# Mutational analysis of a nanobody designed against a Dietzia toxin

A tyrosine in a short helical stretch, close to several aspartates, is the most distinctive residue of the site examined here. It belongs to a type II toxin-antitoxin system RelE/ParE family toxin from Dietzia, and the binder was a 113-residue nanobody (VHH). All structures were computer models, and all effects on binding were predicted from those models rather than measured.

Target sequence: MDVEYATKKLERTCNSSRLLKKEFGAPAGKAVEKRIVQLRTADCMDDLKYVTGKWHEMSGDLKGEWAAHLTPNWRIVVVPVGNDAVQVVRIEDYH

Starting nanobody: QVQLQESGGGLVQAGGSLRLSCAASGNNVSDSGNGWYRQAPGKEREFVAAIFRNGKSLYADSVKGRFTISRDNAKNTVYLQMNSLKPEDTAVYYCASGPLTYWGQGTQVTVSS

A model of the two together, with the target as the first chain:
């Protein structure tokens, strides 16, 4: 899938190993890089269920958003865009 | 009802090769993604490789460049070609489909030094 970003800051950060490490630390930053490779390689959101990261569709007010684990405390959140793209919405602490 | 059966495991010396097969029934392997997982004694089951409907593949870092996942739609079978095997590849290997809903019973791979 083509990977888009909700903001220019998010795009710059996710495309820089240095900024990812600075912003989120080495483990979470490396995990973001791996999740983005997964998103680019997958054909659809259901393909992500096969790979590491515990990708799942969110519920309630967040319906339509998908999340994967980065570390026990951090997640990446994305949303499908049409049939062949996905947008990275945010990277957040969630405990 | 979807059923998956792994085969092709066995004992091999380090540096050797094996090809695992996952024969599927009750579905078409071309209609969804398929994956290989492995579990060594005392460890959690870990991701090895996946192939998607579009034919693209992903690999665990520990096997990248040594293992190749493929499928044969006519035989309804998914394969894992394992080259340059190491003792740390020793595990029970499982295939899965229906985004991790259906699992095979596993096949043992043992790599001796």
């Amino acid at each position: 899938m083509d990977v888009e970003y909700a903001t220019k800051k998010l795009e710059r950060t996710c495309n820089s190993s240095r900024l990812l490490k600075k912003e989120f630390g080495a483990p979470a930053g490396k995990a973001v890089e791996k999740r983005i490779v997964q998103l680019r390689t997958a054909d659809c959101m259901d393909d992500l269920k096969y790979v590491t990261g515990k990708w799942h569709e969110m519920s309630g007010d967040l319906k339509g958003e998908w999340a994967a684990h980065l570390t026990p405390n951090w997640r990446i959140v994305v949303v499908p865009v049409g049939n062949d793209a996905v947008q990275v919405v945010r990277i957040e602490d969630y405990h | 009802q979807v059923q998956l059966q792994e085969s092709g495991g066995g004992l091999v010396q380090a540096g050797g090769s094996l090809r695992l097969s996952c024969a599927a029934s009750g579905n078409n392997v071309s209609d969804s993604g398929n994956g290989w997982y492995r579990q060594a004694p005392g460890k959690e089951r870990e991701f090895v490789a996946a192939i998607f409907r579009n034919g693209k593949s992903l690999y665990a870092d520990s096997v990248k460049g040594r293992f190749t996942i493929s499928r044969d739609n006519a035989k309804n079978t998914v394969y894992l070609q394992m080259n340059s095997l190491k003792p740390e590849d020793t595990a029970v290997y499982y295939c899965a489909s229906g985004p991790l809903t259906y699992w095979g019973q596993g096949t043992q791979v043992t790599v001796s030094s």

Numbering runs sequentially along each chain, without an antibody numbering scheme. All mutations were in the binder, and each trial was built on and compared with the current lead, initially the starting design.

## Trial 1: S32D/S97P

With S32D/S97P, affinity was predicted to fall. These serines, in CDR1 and CDR3, had only grazed target Y50, and the variant could not be placed confidently on the target. Added charge or a constrained backbone may have been responsible, but the two were not separated. Both serines were kept.

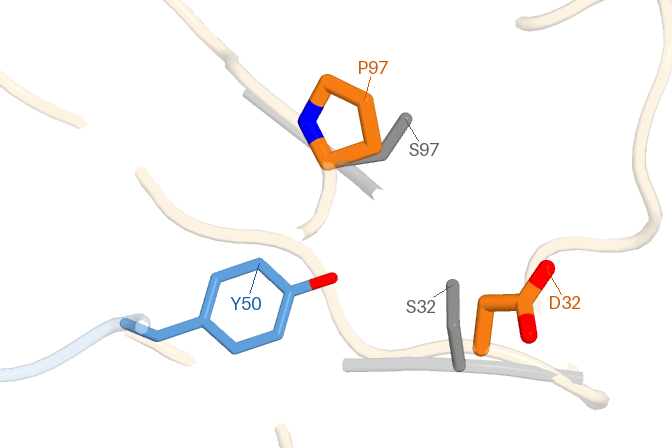
S32D/S97P laid onto the earlier pose near target Y50, with old side chains in gray, new ones in orange and target residues in blue. Throughout, dashed lines are the polar contacts of just the one model drawn; only those that persist from model to model count as bonds in the text.

## Trial 2: L58N

The L58N substitution greatly reduced predicted affinity. In CDR2, L58 had packed against target Q38, T41 and V51, whereas asparagine gave no reliable binding pose. A polar amide was probably a poor replacement for leucine against the methyl groups of threonine and valine. L58 stayed.

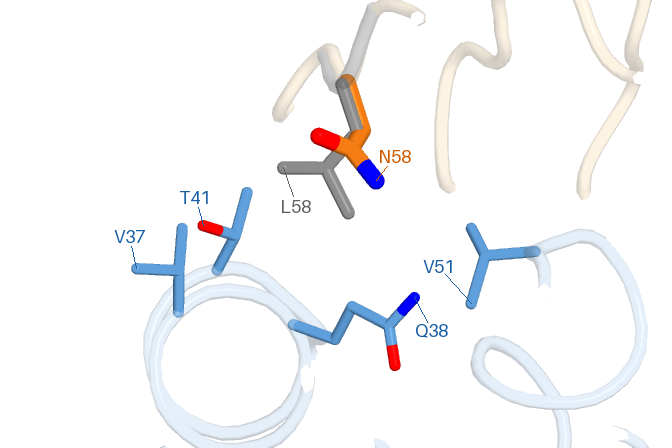
L58N superimposed on the earlier pose, with target V37, Q38, T41 and V51.

## Trial 3: S57I

With S57I, the modelled association seemed to deteriorate sharply, and the mutation was discarded. This CDR2 serine had made only marginal contact with target T41, yet the variant's placement became uncertain. So little contact did not explain the loss, although a branched, hydrophobic side chain might have disturbed CDR2 itself.

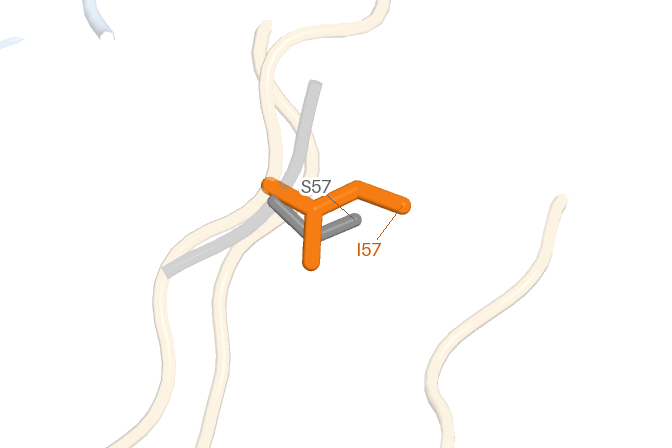
S57I laid onto the earlier pose, with no target residue near enough to be drawn.

## Trial 4: G33S/K56G

For G33S/K56G, affinity was expected to increase. In CDR1, S33 preserved glycine's backbone hydrogen bond to target Y50, packed against that residue and added a hydrogen bond to target D47. In CDR2, G56 gave up most of lysine's contact with target T41. Binder Y37 and A50 also came to pack against the tyrosine.

A small hydroxyl suits an aspartate partner, but neither mutation could be credited alone. The pair became the current lead.

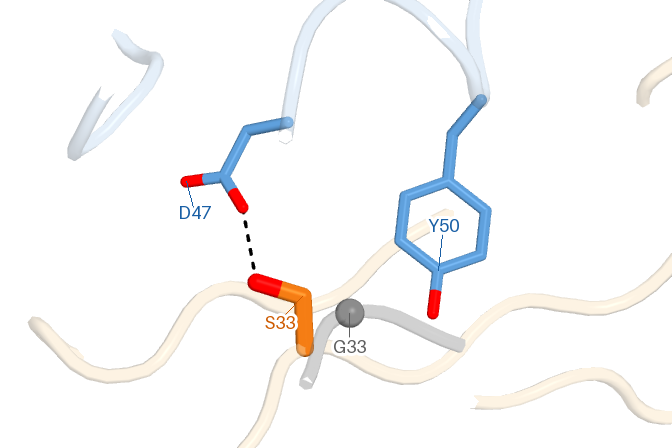
G33S with target D47 and Y50.

## Trial 5: P99L

The P99L substitution strongly enhanced predicted affinity and was carried forward. In CDR3, proline had packed against target D46 and Y50. Leucine kept the D46 contact and made a backbone hydrogen bond to Y50, while binder Y37 and A50 ceased to pack on the tyrosine. Unlike proline, leucine has a backbone NH and lets the chain adjust, either of which may have enabled the new bond.

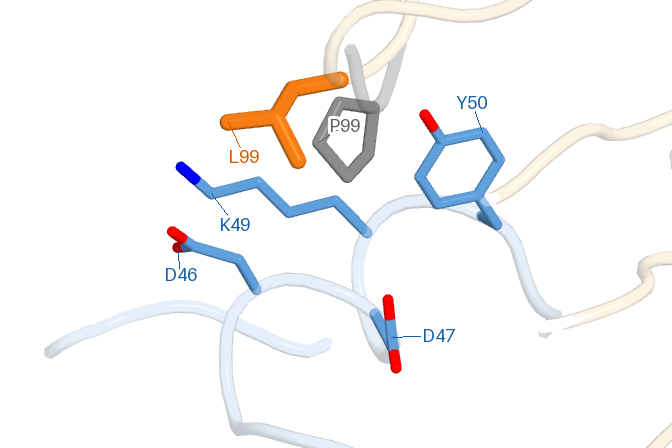
P99L with target D46, D47, K49 and Y50.

## Trial 6: F52K

With F52K, predicted binding weakened severely. The CDR2 phenylalanine had rested against target T41, A42 and D47, and lysine left the model without a dependable pose. Although aspartates lay nearby, a flexible positive side chain apparently could not replace the broad surface of the ring. F52 was retained.

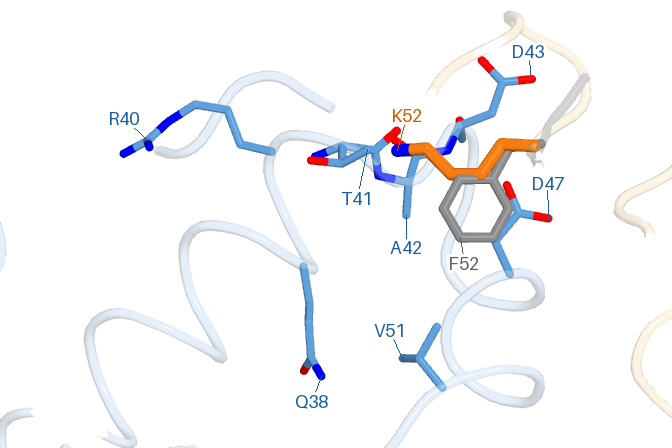
F52K overlaid on the earlier pose, with target Q38, R40, T41, A42, D43, D47 and V51.

## Trial 7: A50L

With A50L, affinity was expected to drop steeply. Binder A50, in CDR2, had lightly touched target Y50 and V51, and the leucine variant could not be docked with confidence. The space there was probably too tight for leucine, so alanine remained.

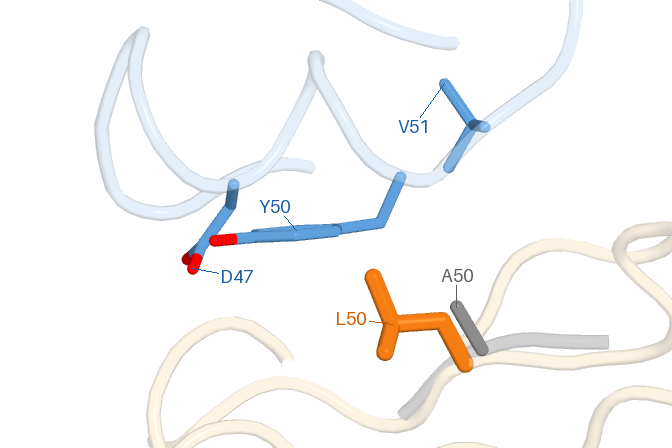
Binder mutation A50L with target D47, Y50 and V51.

## Trial 8: S57N

The S57N substitution was roughly neutral with respect to predicted affinity and was not adopted. Asparagine, like serine, only brushed target T41. Set beside S57I, this suggested that the position tolerated a modest polar residue better than a branched hydrophobic one.

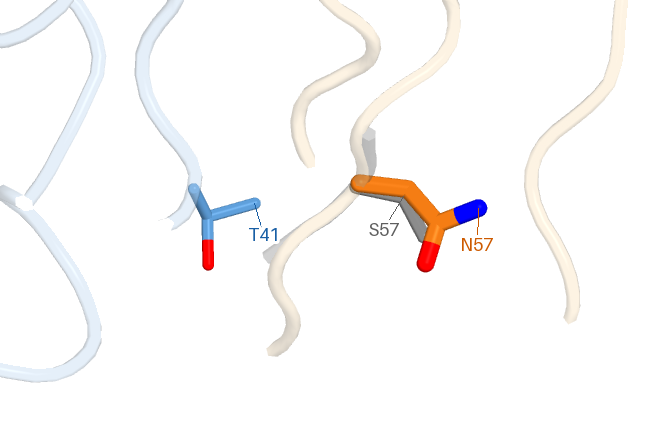
S57N beside target T41.

## Trial 9: N54R

With N54R, the modelled association seemed to improve, and the variant became the current lead. In CDR2, arginine packed against target D43 as asparagine had, and binder residues 53 and 54 both gained backbone hydrogen bonds to that aspartate. Positive charge may have suited this acidic surface, but the new bonds came from the main chain, and R54 formed no salt bridge.

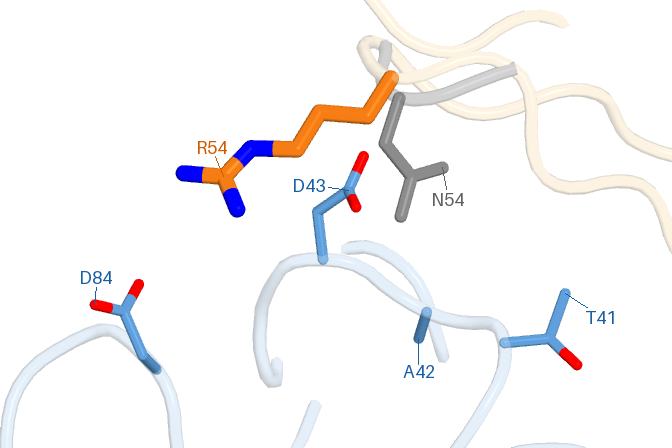
N54R with target T41, A42, D43 and D84.

## Trial 10: S33F

For S33F, a large decrease in affinity was predicted. Phenylalanine still packed against target Y50 but lost serine's hydrogen bonds to target D47 and Y50. Binder G98 also lost its bond to the tyrosine, F47 lost its packing there, and L99 shifted its packing from target D46 to Y50. The ring probably crowded this network, and S33 was kept.

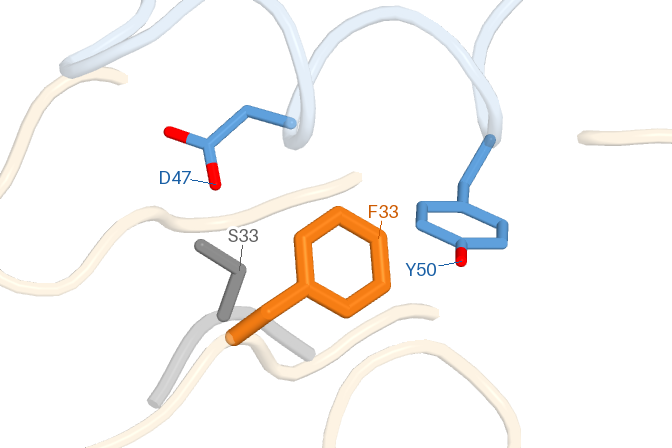
S33F with target D47 and Y50.

## Trial 11: L100F

The L100F substitution markedly reduced predicted affinity and was set aside. Both side chains packed against target Y50 from CDR3, so the contacts did not account for the difference. An aromatic ring beside the tyrosine was evidently no automatic advantage.

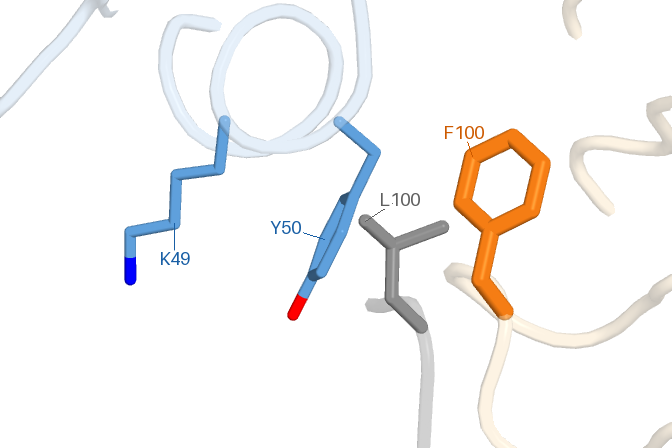
L100F with target K49 and Y50.

## Trial 12: R54P

With R54P, computed binding seemed to weaken. Proline maintained packing against target D43, but the backbone hydrogen bonds from binder residues 53 and 54 both disappeared. This was consistent with proline's lack of an NH to offer a carboxylate, although the positive charge was removed too. R54 stayed.

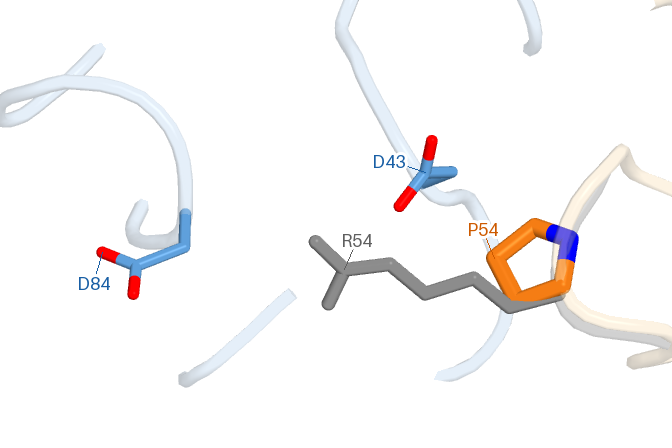
R54P with target D43 and D84.

## Trial 13: R53F/R54D

With R53F/R54D, affinity was expected to decline sharply. Both CDR2 arginines had bonded to target D43 through their backbones, and the variant had no trustworthy pose. Replacing two positive charges with a ring and a carboxylate plausibly introduced repulsion, though the individual effects were unresolved. Both arginines were retained.

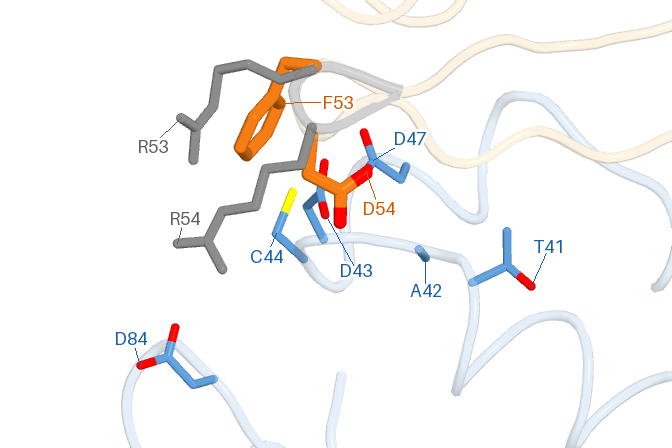
R53F/R54D laid onto the earlier pose, with target T41, A42, D43, C44, D47 and D84.

## Trial 14: G35L

The G35L substitution greatly lowered predicted affinity. This CDR1 glycine had scarcely met target Y50. Leucine packed against the tyrosine, as binder L99 now did, but binder S33 lost its backbone bond and packing there, and binder F47 also lost contact with it. The added bulk probably displaced the tyrosine from better partners, and G35 was kept.

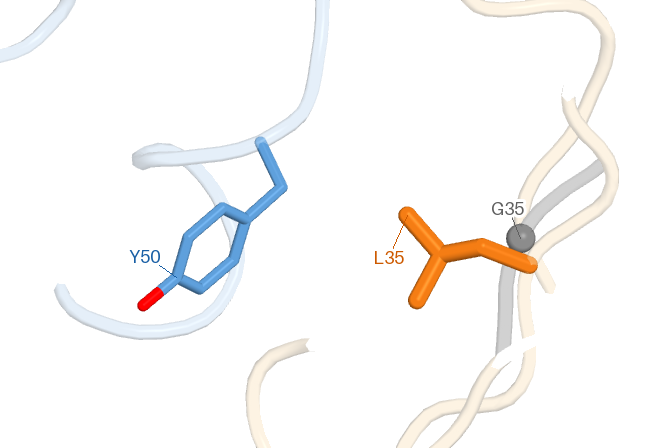
G35L beside target Y50.

## Trial 15: S33Q/L99M

With S33Q/L99M, the modelled association seemed to worsen substantially. Q33 bonded to the backbone of target D47 but lost serine's interactions with target Y50. M99 packed against target D46 and Y50 without leucine's backbone bond. Binder G98 also lost its bond to the tyrosine, and binder F47 its contact with target T52. The loss of three bonds to Y50 offered a likely explanation, attributable to neither mutation alone, and the current lead stood.

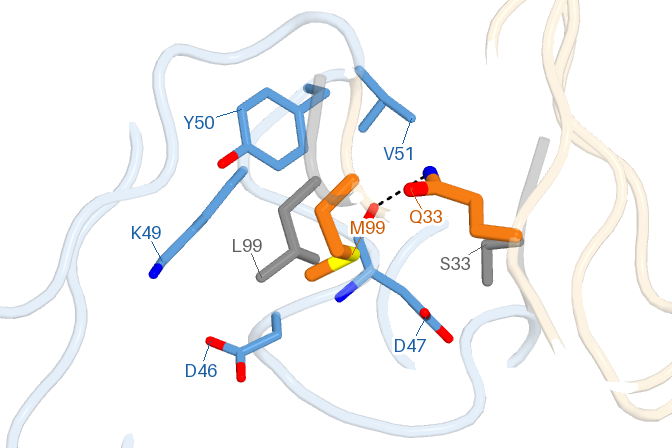
S33Q/L99M with target D46, D47, K49, Y50 and V51.

## Trial 16: S97I/L99A

For S97I/L99A, affinity was predicted to decrease, and neither CDR3 mutation was kept. I97, like serine, only skimmed target Y50. A99 preserved the backbone bond to Y50 but no longer packed against target D46. This suggested a role for leucine's side chain, although an effect of I97 could not be excluded.

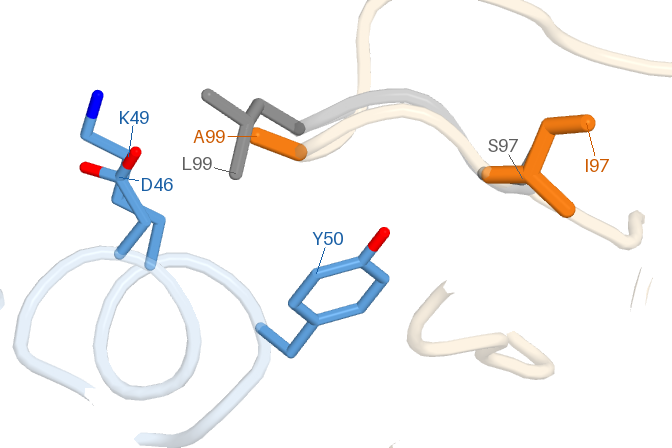
S97I/L99A with target D46, K49 and Y50.

## Trial 17: S57G/L58S

The S57G/L58S substitutions reduced predicted affinity and were not adopted. Position 57 remained in faint contact with target T41, while S58 hardly reached target Q38, T41 and V51. Binder D61 gained packing against target K34. As with L58N, the loss of leucine's nonpolar surface was a plausible cause, though here it was not isolated.

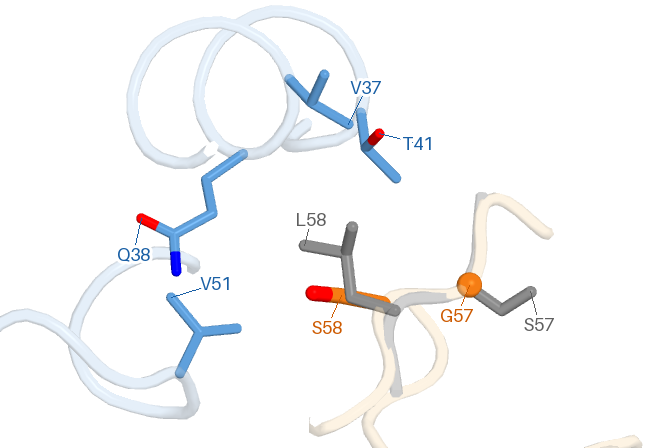
S57G/L58S with target V37, Q38, T41 and V51.

## The final design and the preferences of the site

The best design carried G33S/N54R/K56G/P99L. Its interface was modelled with confidence, and its predicted binding was far stronger than that of the starting nanobody.

Final sequence: QVQLQESGGGLVQAGGSLRLSCAASGNNVSDSSNGWYRQAPGKEREFVAAIFRRGGSLYADSVKGRFTISRDNAKNTVYLQMNSLKPEDTAVYYCASGLLTYWGQGTQVTVSS

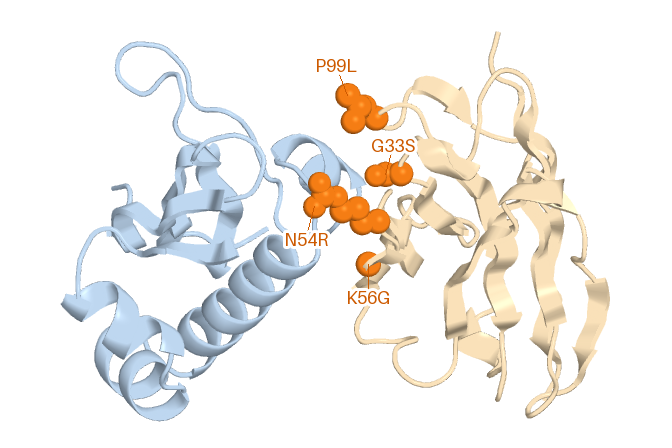
The final complex, with the target in pale blue, the binder in pale orange and the side chains that differ from the start as orange spheres.

The predictions favored a close fit around target Y50. Binder S33, G98 and L99 bonded to it through their backbones, framework Y37 bonded to its main chain, and S33, F47 and L100 packed against it. Small residues were preferred at binder positions 33, 35 and 50, with serine at 33 also reaching target D47. Leucine was preferred to proline at 99 and to phenylalanine at 100.

Elsewhere, the models favored nonpolar packing from binder F52 and L58 around target T41, and arginines at 53 and 54 with their backbones available to target D43. Framework D61 formed a salt bridge with target K34 but was never varied. The predictions argued against extra bulk around the tyrosine, polar replacements at 52 or 58, isoleucine at 57, and proline or, less certainly, negative charge facing target D43.